# A Two-Helix Minibinder Against a DUF3127 Protein

A tyrosine stands out from one of the strands of the target, a DUF3127 domain-containing protein from Verrucomicrobiota, and both helices of a 71-residue minibinder gather around its ring. The binder also crosses a strand surface of mixed aromatic and charged side chains. All structures and outcomes described here come from computation, with none measured at the bench.

Target sequence: MSQSYELTGTLKKLFDTQTFASGFTKREFVVEVPDGNYPQMIKFESVKDKIAQLDSLSIGDEVKVQFDIRGNEYKERFYVNLNAWRIERASGETSAAPAPSGGQKVNSSMDAAFDNEPDESDDIPF

Starting binder: SLYEARQALRRLIRTLKRDVREVGAMIARAQRELARLGGDSPRLKRRIDNLQHLESFIFSERQAARARLAQ

Predicted starting complex, target first:
């Protein structure tokens, strides 16, 4: 139903996978898209079985993201998610050295939610 | 004051935590209804999909608020 969009940019951040009580899973990531002197840091999410597409990617990779725009209102708050249904490395994207990871995702579902939450490790949302 | 700002963040975090739980319950109810209909309801599938994205957003807002409080 939603119109489909496409962006190309540099993968700047990969968040860990989040799992909800309902069984729904998501993984967020940030792509830097050039815009003159002020690059745009655009956050996307991949959900469910599409999350696996991120496993082969490294920070610094040039990527092509195909996504739709999901919006809703809840209790007078308005939200928008950029739902990436396909992400893939663009040709020649391995020129950036992925020093820290190289596809090391062994505990991504366990550490994801707590990168910047030092005092709430047992405060899981569900 | 800094104290008042931090207390507002704590209240927001509690509200968002409750909202995530409420949306999760809506998802669970819709999933049970879809199952009762044998998985044959495009309307319920769309509703579940929309609710899941809403849950994701509210959760992300809660995590952002927690990060601000930790600073």
């Amino acid at each position: 139903m939603s119109q489909s969009y496409e962006l190309t940019g540099t993968l700047k951040k990969l968040f860990d996978t989040q799992t909800f009580a309902s069984g729904f899973t998501k993984r967020e990531f940030v792509v830097e898209v050039p815009d003159g002197n002020y690059p745009q840091m655009i956050k996307f999410e991949s959900v469910k079985d599409k999350i696996a597409q991120l496993d082969s990617l490294s920070i610094g990779d040039e990527v092509k993201v195909q996504f739709d725009i999901r919006g809703n209102e809840y209790k007078e708050r308005f939200y928008v998610n950029l739902n990436a249904w396909r992400i893939e490395r663009a040709s020649g994207e391995t020129s950036a050295a992925p020093a820290p990871s190289g596809g090391q995702k062994v505990n991504s579902s366990m550490d994801a939610a707590f990168d910047n939450e030092p005092d709430e490790s047992d405060d899981i949302p569900f | 004051s800094l104290y008042e700002a931090r207390q507002a963040l704590r209240r927001l975090i509690r509200t968002l935590k409750r909202d995530v739980r409420e949306v999760g319950a809506m998802i669970a109810r819709a999933q049970r209804e879809l199952a009762r209909l044998g998985g044959d309801s495009p309307r319920l599938k769309r509703r579940i999909d929309n609710l899941q994205h809403l849950e994701s957003f509210i959760f992300s807002e809660r995590q952002a608020a927690r990060a601000r409080l930790a600073q």

The tyrosine is the target's Tyr74. Every mutation is made in the binder, and each mutant is compared with the parent sequence, meaning the best design up to that point.

## The second helix and the strand surface

The first mutant changes Ile58 to Val, Phe59 to Arg and Gln63 to Lys. In the parent sequence, Ile58 rests against the target's Tyr74, Phe59 covers its Gln18 and Phe20, and Gln63 hydrogen-bonds to its backbone at Ala113. The mutant is a poorer predicted binder, with no reliable placement on the target. Shrinking one nonpolar side chain and giving another a charge may remove too much hydrophobic contact.

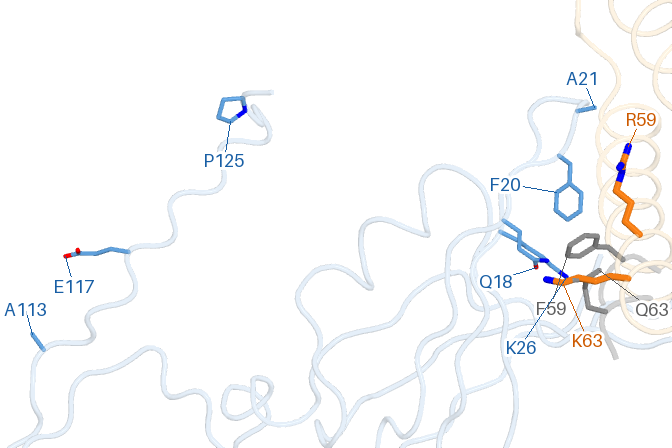
Phe59 to Arg and Gln63 to Lys near the target's Gln18, Phe20 and Ala113, with old side chains in gray, new ones in orange and target residues in blue. Each close-up shows one of several predicted models, with close polar atoms joined by dashes; the description keeps to bonds found in a majority of the models.

Next come His53 to Trp and Arg62 to Tyr. His53 lies among the target's Val47, Arg70 and Asn83 and hydrogen-bonds to Glu45 and Asn81, while Arg62 has no lasting partner. The modelled interaction gets stronger, and both mutations enter the parent sequence. The binder settles into a new position, with Trp53 reaching the target's Phe24 and Tyr62 lying against Phe114 and hydrogen-bonding to Glu117. The binder's Lys17 also pairs with Glu117. Added aromatic surface probably outweighs the histidine's lost hydrogen bonds, though neither ring can be credited alone.

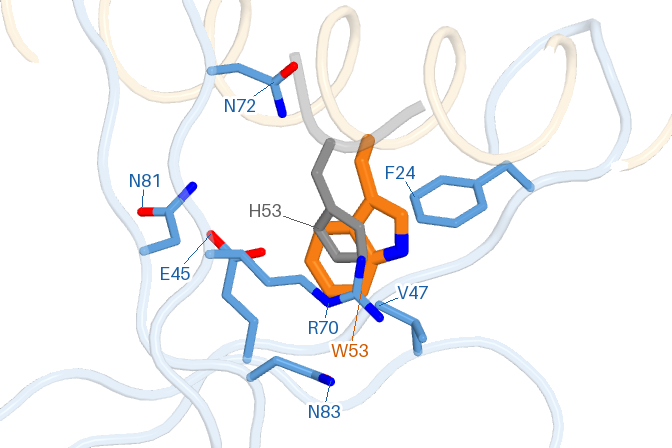
His53 to Trp among the target's Phe24, Val47, Arg70 and Asn83.

Ser60 to Trp is paired with Gln63 to Lys. The serine hydrogen-bonds to the target's Lys26 and Glu28, and the glutamine now does so to Gln18. Together the mutations are predicted to be very harmful. Trp60 meets the target's Lys43 instead, Lys63 only grazes Gln18, and the binder's Trp53 loses Phe24. A bulky ring seems a poor substitute for a small hydroxyl between charged partners.

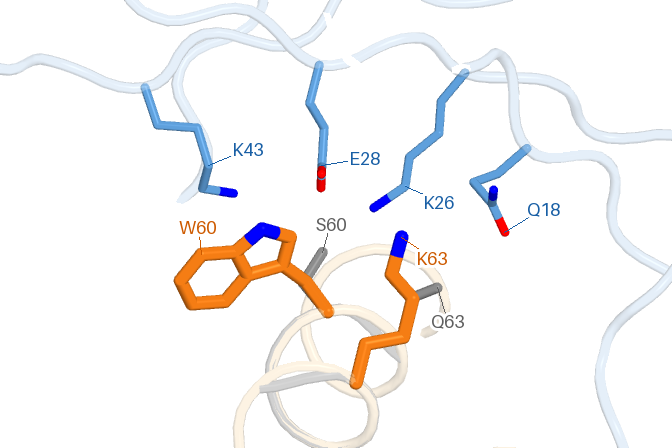
Ser60 to Trp and Gln63 to Lys, overlaid near the target's Gln18, Lys26, Glu28 and Lys43.

## The target's tail and the edges of the site

One mutant combines Lys17 to Phe, Arg21 to Phe and Tyr62 to Trp. Lys17 and Tyr62 both touch the target's Phe114 and make polar links to Glu117, and Arg21 lies against its terminal Phe126. The result is a much poorer predicted binder, for which no dependable complex emerges. The target's tail is rich in acidic residues, so replacing two positive side chains with rings plausibly sacrifices electrostatic attraction.

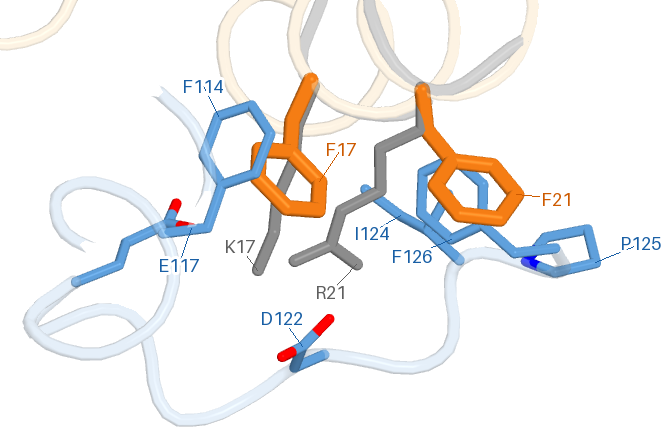
Lys17 to Phe and Arg21 to Phe, laid onto the parent complex near the target's Phe114, Glu117 and Phe126.

Gln52 to Leu and Glu61 to Leu alter a glutamine that hydrogen-bonds to the target's Ser22 beside Phe24, and a glutamate that leans on its Tyr79. The modelled interaction gets far weaker, and the binder's position becomes uncertain. Leucine could suit aromatic neighbours, but it cannot form side-chain hydrogen bonds, which may matter at either position.

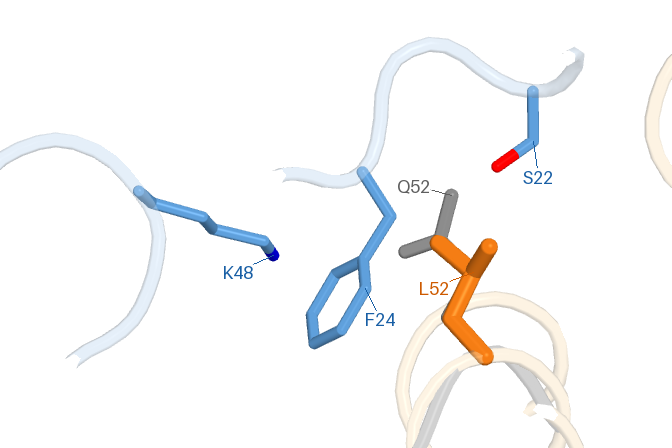
Gln52 to Leu, laid onto the parent complex beside the target's Ser22, Phe24 and Lys48.

Arg10 to Tyr accompanies Glu61 to Asp. Arg10 has no persistent contact, and Glu61 again starts against the target's Tyr79. This pair is predicted to be strongly harmful. Tyr10 finds the target's Ile124 and Asp61 still touches Tyr79, so the contacts do not explain the loss.

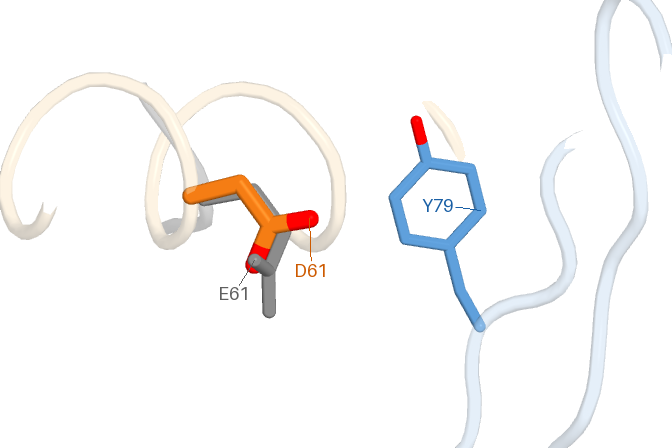
Glu61 to Asp beside the target's Tyr79.

In the first helix, Asp19 to Glu is tried with Gln31 to His. Asp19 touches the target's Tyr74 and forms a salt bridge with Lys75, while Gln31 hydrogen-bonds to the backbone of its Ser22. The mutant is a far poorer predicted binder. Glu19 switches its salt bridge to the target's Arg77, and His31 finds no regular partner. The binder's Gln52, Trp53 and Gln63 also lose contacts, suggesting a disturbance that spreads beyond the mutated positions.

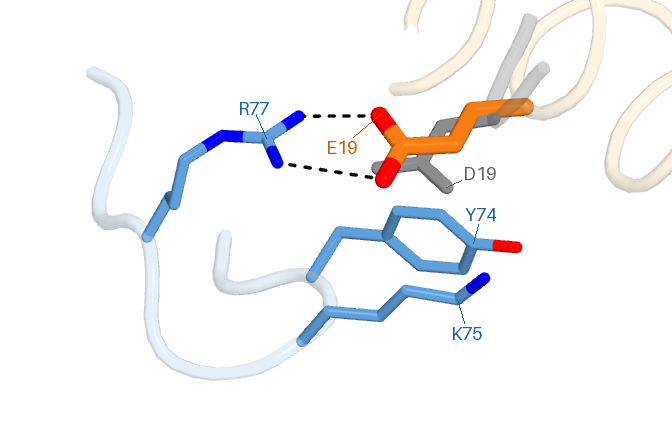
Asp19 to Glu near the target's Tyr74, Lys75 and Arg77.

The next mutant carries Trp53 to His, Tyr62 to Arg and Arg68 to Lys. Trp53 spans the target's Phe24, Val47, Arg70 and Asn83, Tyr62 engages Phe114 and Glu117, and Arg68 has no regular contact. The modelled interaction gets weaker. The binder moves, His53 keeps only Arg70 and Asn83, and neither Arg62 nor Lys68 holds on to the target. Since this essentially undoes the earlier aromatic pair, it supports the value of those two mutations together.

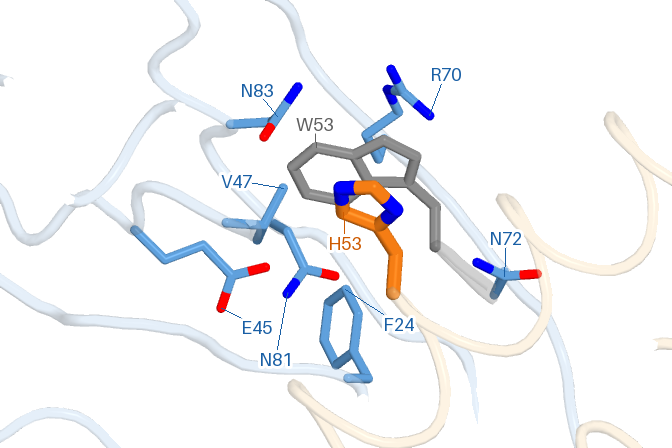
Trp53 to His among the target's Phe24, Val47, Arg70 and Asn83.

Arg10 to Trp and Arg14 to Glu affect the fringe of the interface, where Arg10 has no fixed partner and Arg14 just brushes the target's Ile124. They are predicted to be very harmful, and the model cannot place the mutant with confidence. Such sparse contacts hardly account for this. Less positive charge near the target's acidic tail is one possibility.

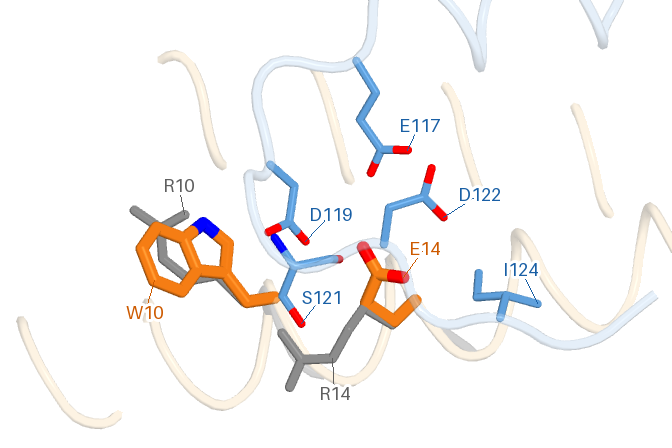
Arg10 to Trp and Arg14 to Glu, laid onto the parent complex near the target's Glu117, Asp119, Asp122 and Ile124.

## The centre of the interface

Met26 to Arg, Ser56 to Ala and Phe57 to Ser arrive together. Met26 touches the target's Tyr74. Ser56 sits against Phe20 and Phe24 and hydrogen-bonds to Lys26, and Phe57 spreads over Arg70, Gly71, Asn72, Tyr79 and Asn81. This mutant is a much better predicted binder and becomes the parent sequence.

Ala56 retains the serine's neighbours, Ser57 touches the target's Tyr79 and hydrogen-bonds to Asn81, and Arg26 only skims Tyr74. The binder's Leu16 and Asp19 also reach the target's Arg77. A smaller residue at 57 may let the helix seat more comfortably, and alanine favors helical structure, but the three contributions cannot be separated.

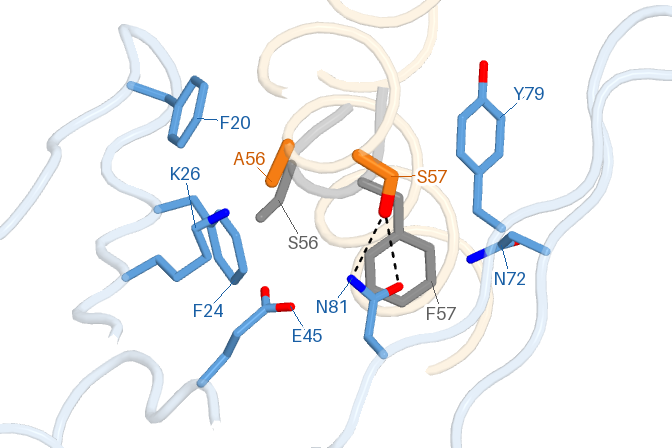
Ser56 to Ala and Phe57 to Ser near the target's Phe20, Phe24, Lys26, Tyr79 and Asn81.

Leu54 to Ala is combined with Phe59 to Asp. The leucine nestles among the target's Asn72, Tyr74 and Tyr79, and the phenylalanine meets its Phe20. The modelled interaction weakens. In a shifted complex, Ala54 scarcely reaches Asn72 and Asp59 presents a carboxylate to Phe20. Both mutations probably leave aromatic surface less well covered.

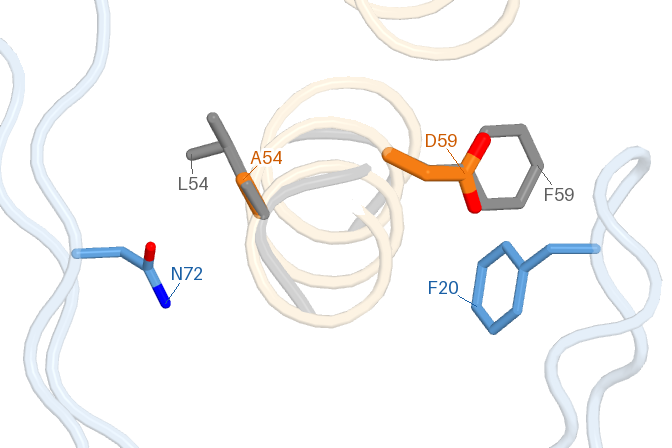
Leu54 to Ala and Phe59 to Asp, overlaid near the target's Asn72 and Phe20.

Ala56 to Lys and Gln63 to Arg replace an alanine tucked against the target's Phe20, Phe24 and Lys26, and a glutamine now only lightly touching Gln18. The pair is predicted to be harmful. Lys56 forms a salt bridge with the target's Glu45, as does Arg63 with Glu117, but the binder moves and its Asn50 loses hydrogen bonds to Arg70 and Asn72. The new ion pairs may come at the cost of overall fit.

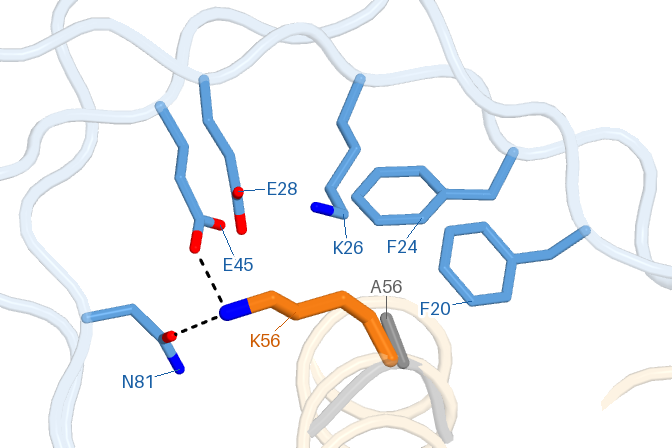
Ala56 to Lys, overlaid among the target's Phe20, Phe24, Lys26 and Glu45.

## The polar rim and its neighbours

Glu22 to Asn comes with Gln52 to Gly. Glu22 hydrogen-bonds to the target's Tyr74 and pairs with Lys75, while Gln52 touches Phe24 and hydrogen-bonds to Ser22 and Lys48. The change is predicted to be harmless, though it brings no clear gain and is not kept. Both replacements make only glancing contact, so the original polar links appear dispensable. This also hints that the earlier double leucine mutant suffered from something other than the loss of Gln52's hydrogen bonding.

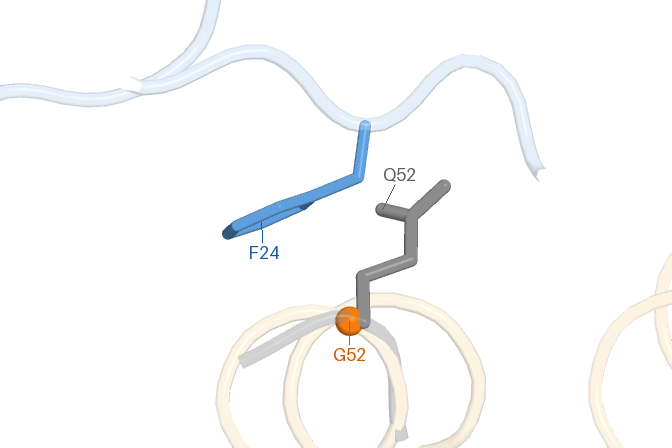
Gln52 to Gly, overlaid beside the target's Phe24.

Asp19 to Asn and Glu55 to Gln turn two acids into amides. Asp19 touches the target's Tyr74 and forms salt bridges with Lys75 and Arg77, and Glu55 lies against Phe20. The mutations are predicted to be helpful, and both join the parent sequence. Asn19 keeps Tyr74 but gives up the salt bridges, while Gln55 meets the target's Met110. Neutral amides may be easier to bury beside nonpolar groups, and less negative charge may suit the acidic tail.

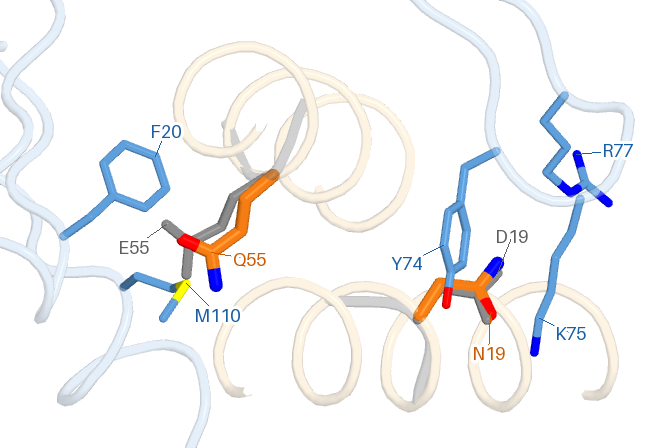
Asp19 to Asn and Glu55 to Gln near the target's Phe20, Tyr74, Lys75, Arg77 and Met110.

Another mutant has Lys17 to Pro, Ser57 to Ala and Arg66 to Pro. Both basic residues form salt bridges with the target's Glu117, Lys17 also touches Phe114, and Ser57 hydrogen-bonds to Asn81. The modelled interaction gets much weaker. The binder is displaced, neither proline keeps a target contact, and Ala57 retains only Tyr79. Proline lacks the backbone NH that a helix needs, so distortion probably compounds the lost polar links.

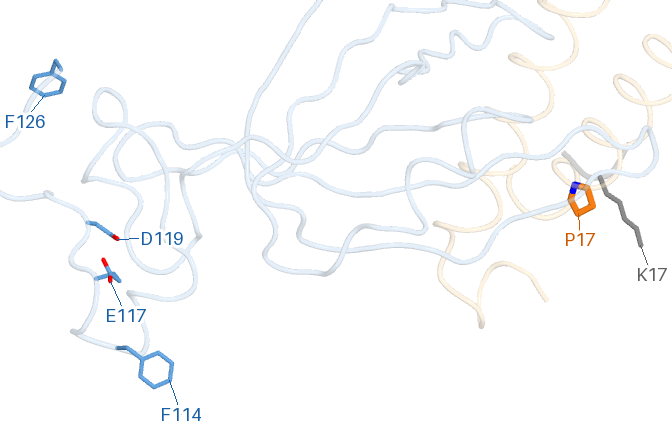
Lys17 to Pro near the target's Phe114, Glu117 and Phe126.

Arg26 to Tyr, Trp53 to Glu and Arg66 to Pro are made together. Arg26 rests on the target's Tyr74, Trp53 covers a patch formed by Phe24, Glu45, Val47, Arg70, Asn81 and Asn83, and Arg66 pairs with Glu117. A poorer predicted binder results. Tyr26 keeps Tyr74 and Pro66 touches Pro118, but Glu53 offers only a salt bridge to Arg70, which the binder's Asp49 loses. An ion pair seems unable to replace the broad indole surface, although the proline may share responsibility.

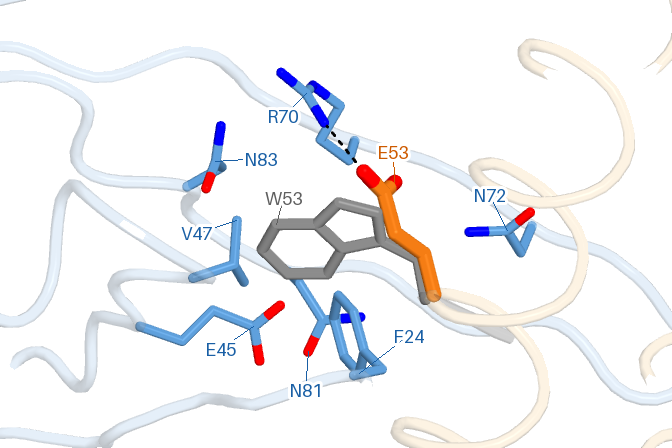
Trp53 to Glu among the target's Phe24, Glu45, Val47 and Arg70.

Leu54 to Ala is also tried with Glu61 to Gln. Leu54 sits among the target's Asn72, Tyr74 and Tyr79, while Glu61 now hydrogen-bonds to Tyr79 and pairs with Arg77. This combination is predicted to be harmful. Ala54 reaches neither tyrosine, and Gln61 keeps Tyr79 but loses the salt bridge. Both mutants containing Ala54 fall behind, suggesting that the leucine's bulk matters.

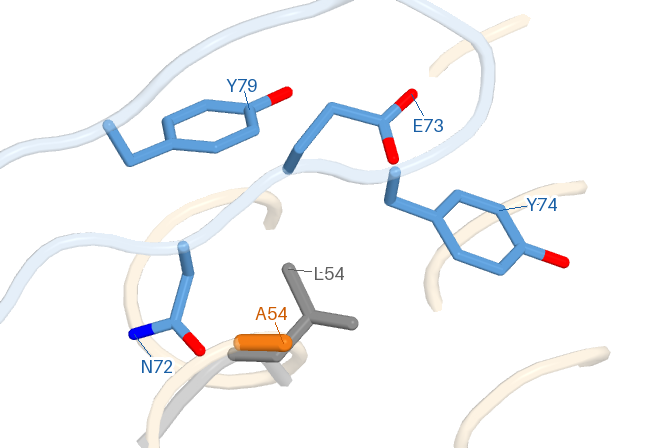
Leu54 to Ala near the target's Asn72, Tyr74 and Tyr79.

## The assembled interface

The best design is the parent sequence completed by Asp19 to Asn and Glu55 to Gln. It also carries Met26 to Arg, His53 to Trp, Ser56 to Ala, Phe57 to Ser and Arg62 to Tyr. It is a far better predicted binder than the starting design, and its interface is modelled with confidence.

Final binder: SLYEARQALRRLIRTLKRNVREVGARIARAQRELARLGGDSPRLKRRIDNLQWLQASIFSEYQAARARLAQ

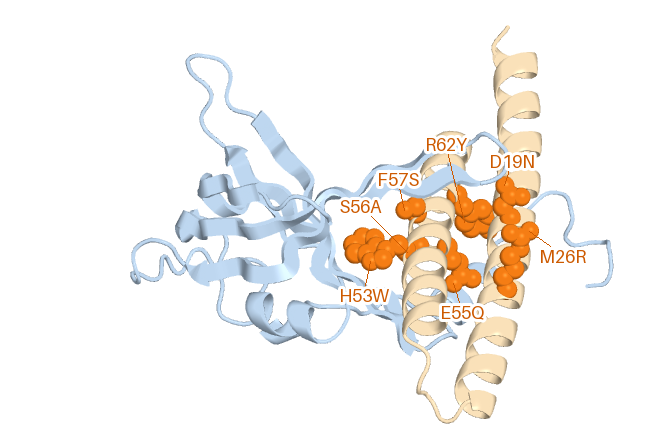
The whole final complex, with the target in pale blue, the binder in pale orange and side chains that differ from the start as orange spheres.

Because the mutations come in groups, preferences at single positions remain inferences. The predictions favor a binder that covers the target's aromatic residues: Leu54 and Ile58 against Tyr74 and Tyr79, Trp53 across the patch around Phe24, Val47 and Arg70, Phe59 against Phe20, and Tyr62 against Phe114. Between these larger side chains they favor small ones, with Ala56 beside the target's Phe20 and Phe24, and Ser57 and Ser60 hydrogen-bonding to its Asn81 and Lys26.

Around that core, the models prefer neutral amides at binder positions 19 and 55, glutamate at 61 near the target's Arg77 and Tyr79, and basic residues such as Lys17 and Arg66 facing Glu117. Binder positions 22 and 52 tolerate smaller residues. The predictions argue against helical prolines, bulk at 56 or 60, charge at 59 or 63, and removing positive charge near the target's acidic tail.